Q: What is the target, and where does the binder sit on it?

A: The target is BshA, an N-acetyl-alpha-D-glucosaminyl L-malate synthase from Bacteroidales, possibly just one domain of it. The site is mostly helical surface near the C-terminus, bordered by loops. Every structure and binding effect described here is computed, not measured.

Q: Here is the target sequence: MRKYVDNICIGLEHFIDKVGYQSSVYNKNGETIKYLINDVSGKSEVFINKYNADAYILPNNAILRLFSYVFILMNYRSKYVELYCTGRLTVFYALFAKIFFRKLVVILRGTEFDGKVQSLSLNLYTLKMANVIIVKEYNLLKSIQKYSLEYKTSFLHNAVPQSNSSLEYTEREIDILFLNTPRASRNVLFLIDVFAQILKEKPYLNIVIAGFSVLDRSDNHIEEDYQYEVLHKIEKIGLKNKIKTLGFVSNSHSLLSISKIFIFPADIIFCNYTLLEAMSYGCVPIISNGEGAELIIDDEVDGRINNLDINDFVYSILDCLNCDIWNHYSINAKFKIKTGFSIETWYQNISKIKNKIV

And here is the starting design, a 76-residue minibinder: MKLSVKELKKITLDLADETIKEVEKSKNPKDKKYLEELRENKKKVEKLPETEENKKAIQSLGYPIVHIGDVFRRNQ

The first step mutates binder glutamine 59 to isoleucine. Gln59, in helix 3, rests against target Phe335. Would you call the result a stronger or weaker binder?

A: Much weaker, by prediction. The variant has no reliable bound arrangement, so its contacts cannot be read. Isoleucine branches right beside the backbone, which may fit poorly at this helical position. The starting design remains the current lead.

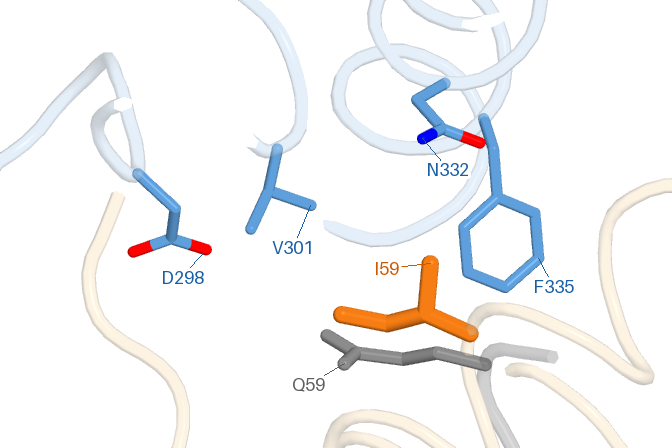
Glutamine 59 to isoleucine, with the old side chain gray, the new one orange, and target Asp298, Val301, Asn332 and Phe335 blue. Dashes in these pictures mark polar contacts in a single prediction; the discussion ignores those that don't recur across predictions.

Q: Does mutating that same glutamine 59 to glutamate, beside target Phe335, leave binding unchanged?

A: No, predicted binding goes up sharply, and this becomes the current lead. Glu59 keeps the Phe335 contact, and binder Met1 now meets target Phe155. Yet Glu59 also lies near target Asp298, whose negative charge should repel it, so the local contacts do not explain the gain.

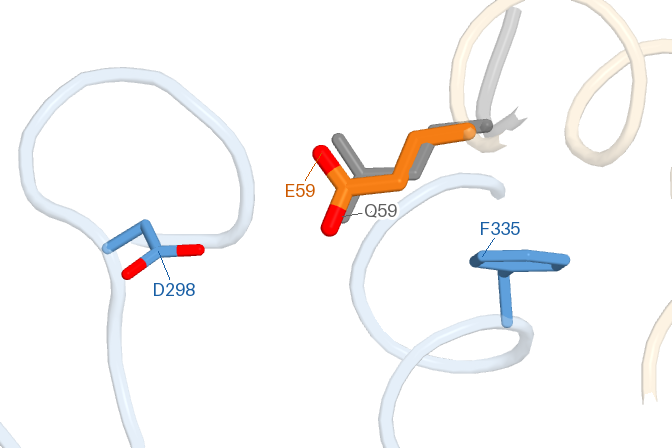
Glutamine 59 to glutamate, with target Asp298 and Phe335.

Q: Binder Asp70, in helix 3, touches target Ser166 and forms a salt bridge with target Lys334. Would aspartate 70 to glutamine be considered an affinity-maturing mutation?

A: No, it severely erodes predicted affinity and is dropped. No dependable placement on the target emerges. Glutamine is polar but neutral, so losing the charge pairing with Lys334 is a likely cause.

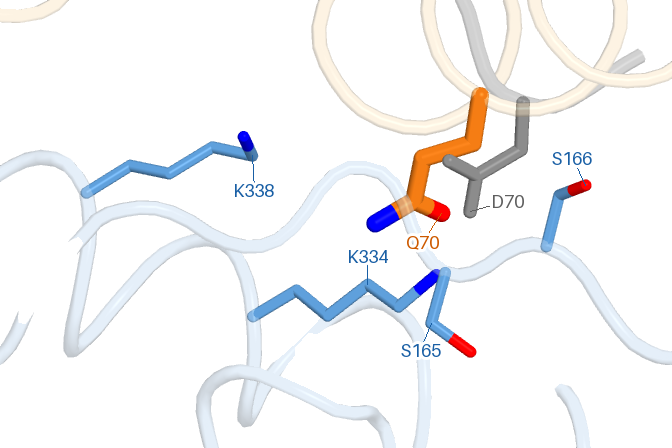
Aspartate 70 to glutamine, overlaid on the earlier design's pose, with target Ser165, Ser166, Lys334 and Lys338.

Q: In helix 1, binder Ile11 leans on target Thr339. If we mutate isoleucine 11 to asparagine, is the binder stronger or weaker?

A: Much stronger in the prediction, so Asn11 joins Glu59 in the current lead. Asn11 still touches Thr339, and it hydrogen-bonds to that residue's backbone and to target Thr345. Elsewhere, binder Lys2 reaches target Leu295, while binder Leu3 and Leu8 lose Thr339 and binder Val66 loses target Lys338. The amide probably helps by satisfying polar groups that isoleucine cannot bond with.

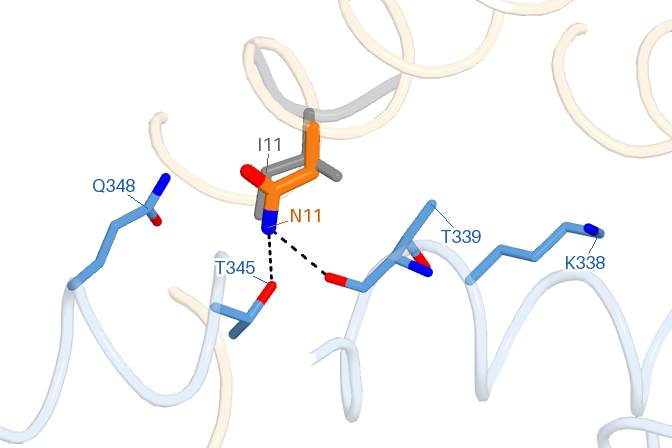
Isoleucine 11 to asparagine, with target Lys338, Thr339, Thr345 and Gln348.

Q: In the current lead, Met1 sits in the binder's opening loop against target Asn349. Does methionine 1 to isoleucine leave binding unchanged?

A: Yes, modelled binding is essentially unchanged, and Met1 stays. Ile1 lies against target Phe155, Phe270 and Leu295 instead. Those hydrophobic partners look suitable, but a chain end may be too mobile to profit from them.

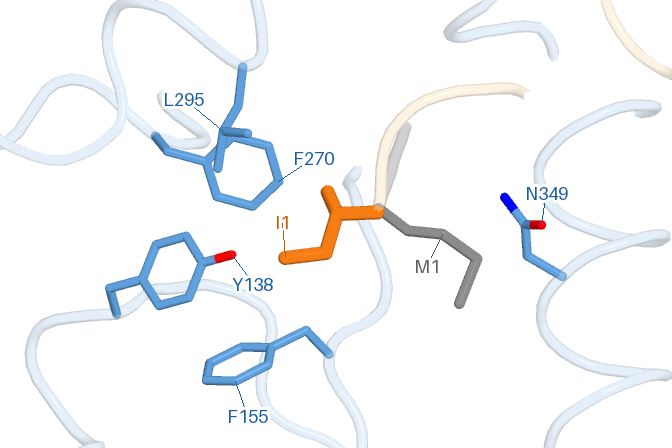
Methionine 1 to isoleucine, with target Tyr138, Phe155, Phe270, Leu295 and Asn349.

Q: Binder Leu8, in helix 1, contacts target Phe335. Would leucine 8 to asparagine mature affinity?

A: No, computed affinity falls, so Leu8 is kept. Asn8 only grazes target Phe335 and Thr339. A shorter, polar side chain probably covers the aromatic ring less well, and unlike Asn11 it shows no hydrogen bonds to the target in return.

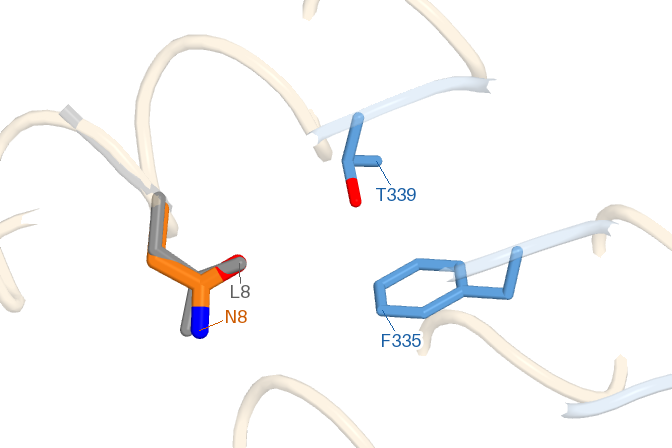
Leucine 8 to asparagine, with target Phe335 and Thr339.

Q: Further along helix 1, binder Leu15 touches target Phe335 and Lys338. Would leucine 15 to tyrosine give a stronger or weaker binder?

A: A weaker one is predicted, and the current lead stands. Tyr15 keeps Lys338, which binder Val66 also regains, but it loses Phe335. The larger ring seems unable to settle against Phe335 as leucine does.

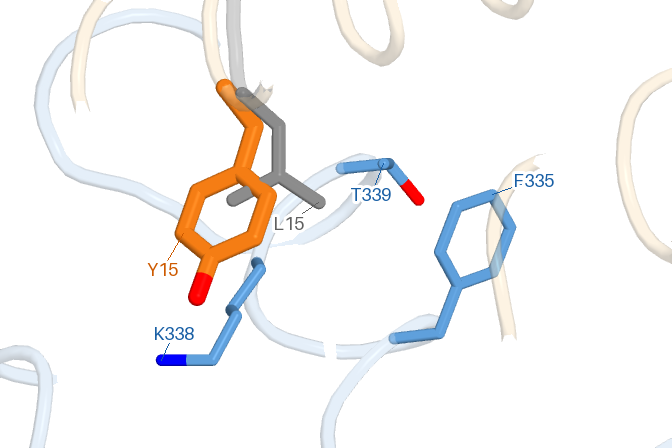
Leucine 15 to tyrosine, with target Phe335, Lys338 and Thr339.

Q: Binder Val66, in helix 3, nestles among target Ile331, Lys334 and Phe335. Is binding unchanged by valine 66 to tryptophan?

A: No, predicted binding drops steeply, and Val66 stays. The variant cannot be placed on the target with any certainty. A space that suits valine probably has no room for a bulky indole ring.

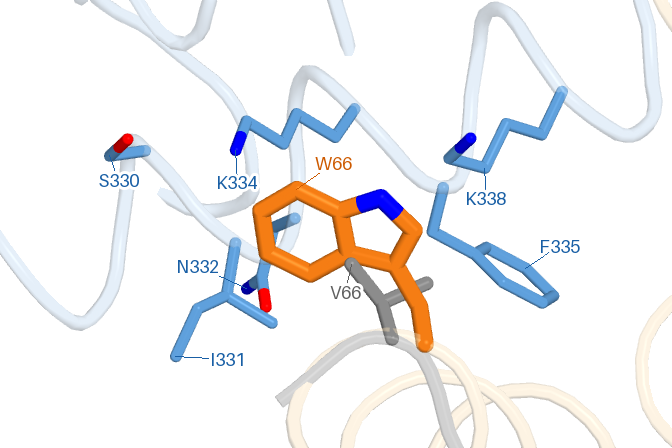
Valine 66 to tryptophan, overlaid on the earlier design's pose, with target residues including Ile331, Lys334, Phe335 and Lys338.

Q: Back at binder Asp70, with its target partners Ser166 and Lys334, would aspartate 70 to tyrosine count as affinity-maturing?

A: No, expected affinity erodes badly, and the mutation is set aside. Tyr70 still touches Ser166, but the bridge to Lys334 is gone. Binder Arg74 gains a salt bridge with target Glu171, and binder Met1 leaves target Asn349. The new charge pair apparently cannot stand in for the old one.

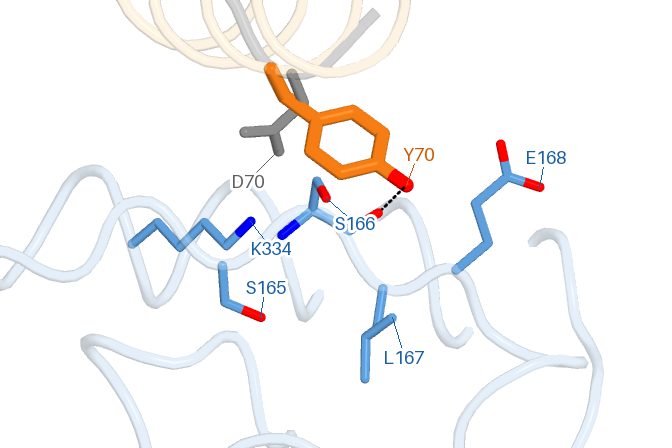
Aspartate 70 to tyrosine, with target Ser165, Ser166, Leu167, Glu168 and Lys334.

Q: Binder Glu59 lies against target Phe335 and near target Asp298. With glutamate 59 to leucine, is the binder stronger or weaker?

A: Neither; predicted binding is comparable, so Glu59 is retained. Leu59 keeps Phe335 and removes the like-charge pairing, while binder Lys2 loses target Leu295. A negative charge therefore seems unnecessary here. Leucine's contrast with isoleucine fits a penalty for branching beside the backbone, although those two steps start from different designs.

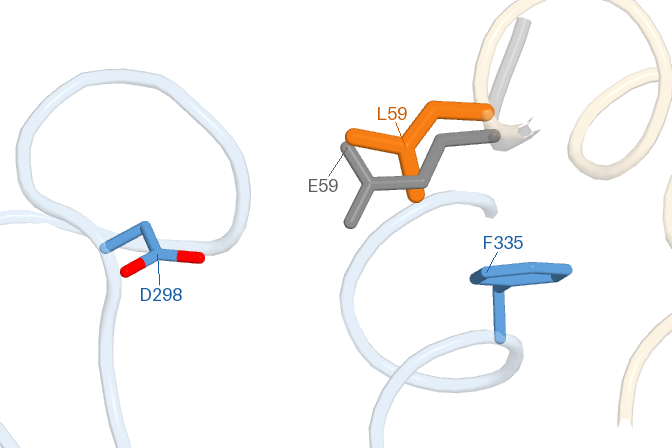
Glutamate 59 to leucine, with target Asp298 and Phe335.

Q: Returning to binder Leu15, against target Phe335 and Lys338, does leucine 15 to tryptophan leave binding as it is?

A: No, computed binding goes down, and Leu15 remains. Like tyrosine, Trp15 holds Lys338 but loses Phe335. Binder Leu3 and Val66 regain target Thr339 and Lys338, respectively. Binder Met1 loses target Asn349, and binder Arg73 is no longer near the like charge of Lys338. Both aromatic replacements point to the missing Phe335 contact as the likely cost.

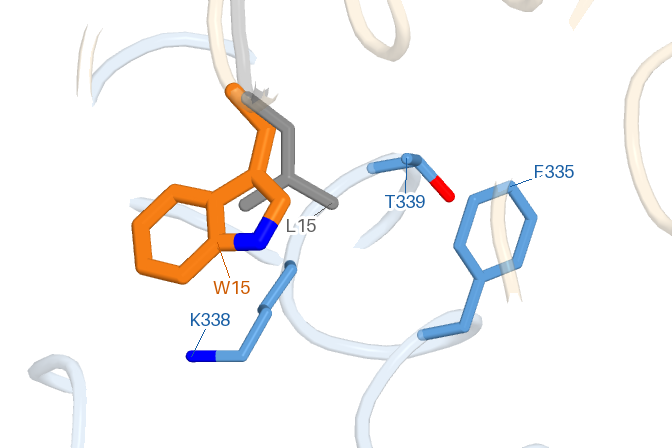
Leucine 15 to tryptophan, with target Phe335, Lys338 and Thr339.

Q: Binder Leu3, in the opening loop, touches target Gly340. Would leucine 3 to threonine be an affinity-maturing step?

A: No, predicted affinity stays flat, and the current lead is kept. Thr3 only brushes target Thr339 and Gly340, which suggests that leucine's contact contributes little.

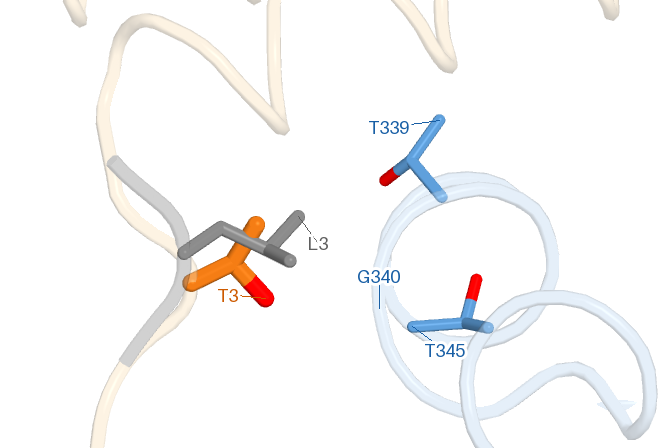
Leucine 3 to threonine, with target Thr339, Gly340 and Thr345.

Q: Mutating binder aspartate 70 to glycine changes the residue that meets target Ser166 and Lys334. Is the result stronger or weaker?

A: Far weaker, as modelled, so Asp70 stays. There is no trustworthy bound structure to inspect. Glycine may loosen the helix, but what it shares with glutamine and tyrosine is the lack of a negative charge for Lys334, the simplest explanation for all three.

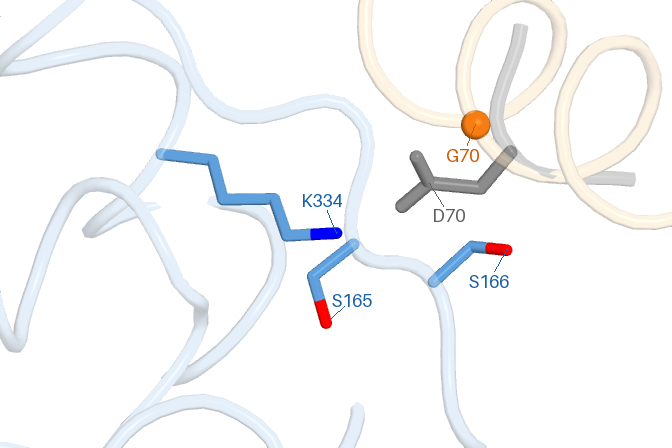
Aspartate 70 to glycine, overlaid on the earlier design's pose, with target Ser165, Ser166 and Lys334.

Q: At the binder's contact with target Gly340, does leucine 3 to isoleucine leave binding unchanged?

A: Yes, it is predicted to be about the same, and Leu3 stays. Ile3 also touches Gly340. Together with threonine, this suggests a tolerant position.

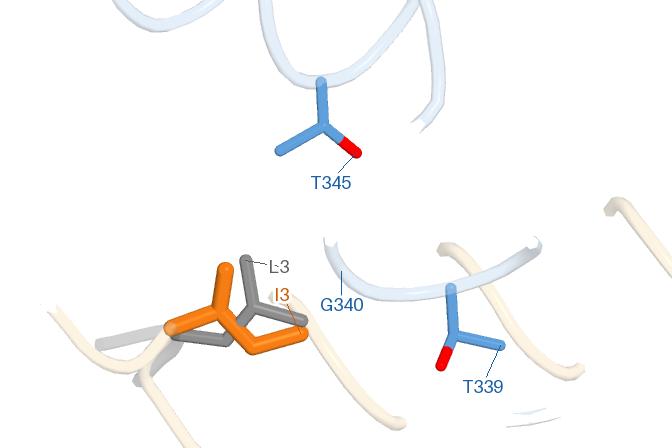
Leucine 3 to isoleucine, with target Thr339, Gly340 and Thr345.

Q: Which design comes out best overall?

A: The one carrying glutamine 59 to glutamate and isoleucine 11 to asparagine. It is predicted to bind far better than the start, with a confidently modelled interface. Its sequence is: MKLSVKELKKNTLDLADETIKEVEKSKNPKDKKYLEELRENKKKVEKLPETEENKKAIESLGYPIVHIGDVFRRNQ

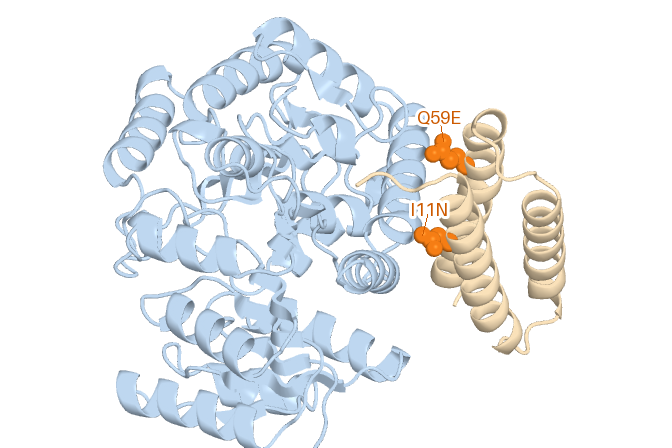
The whole final complex, with the target pale blue, the binder pale orange, and the changed side chains Asn11 and Glu59 as orange spheres.

Q: What does this target want from a binder?

A: The predictions favor two helices gathered around target Phe335, with polar anchors on either side. One anchor is binder Asp70, whose negative charge pairs with target Lys334. The other is binder Asn11, a small amide that hydrogen-bonds to target Thr339 and Thr345.

Between them, they favor modest aliphatic side chains on the binder: leucine at 8 and 15, and valine at 66. Position 59 accepts glutamate or leucine against Phe335. Binder Glu7, Thr12, Tyr63, His67 and Arg74 also make contacts, but no step tests their importance. Positions 1 and 3 respond little to the mutations tried.

The predictions argue against removing the charge at 70, putting large aromatic rings at 15 or 66, shortening Leu8 to a polar amide, or placing isoleucine at 59.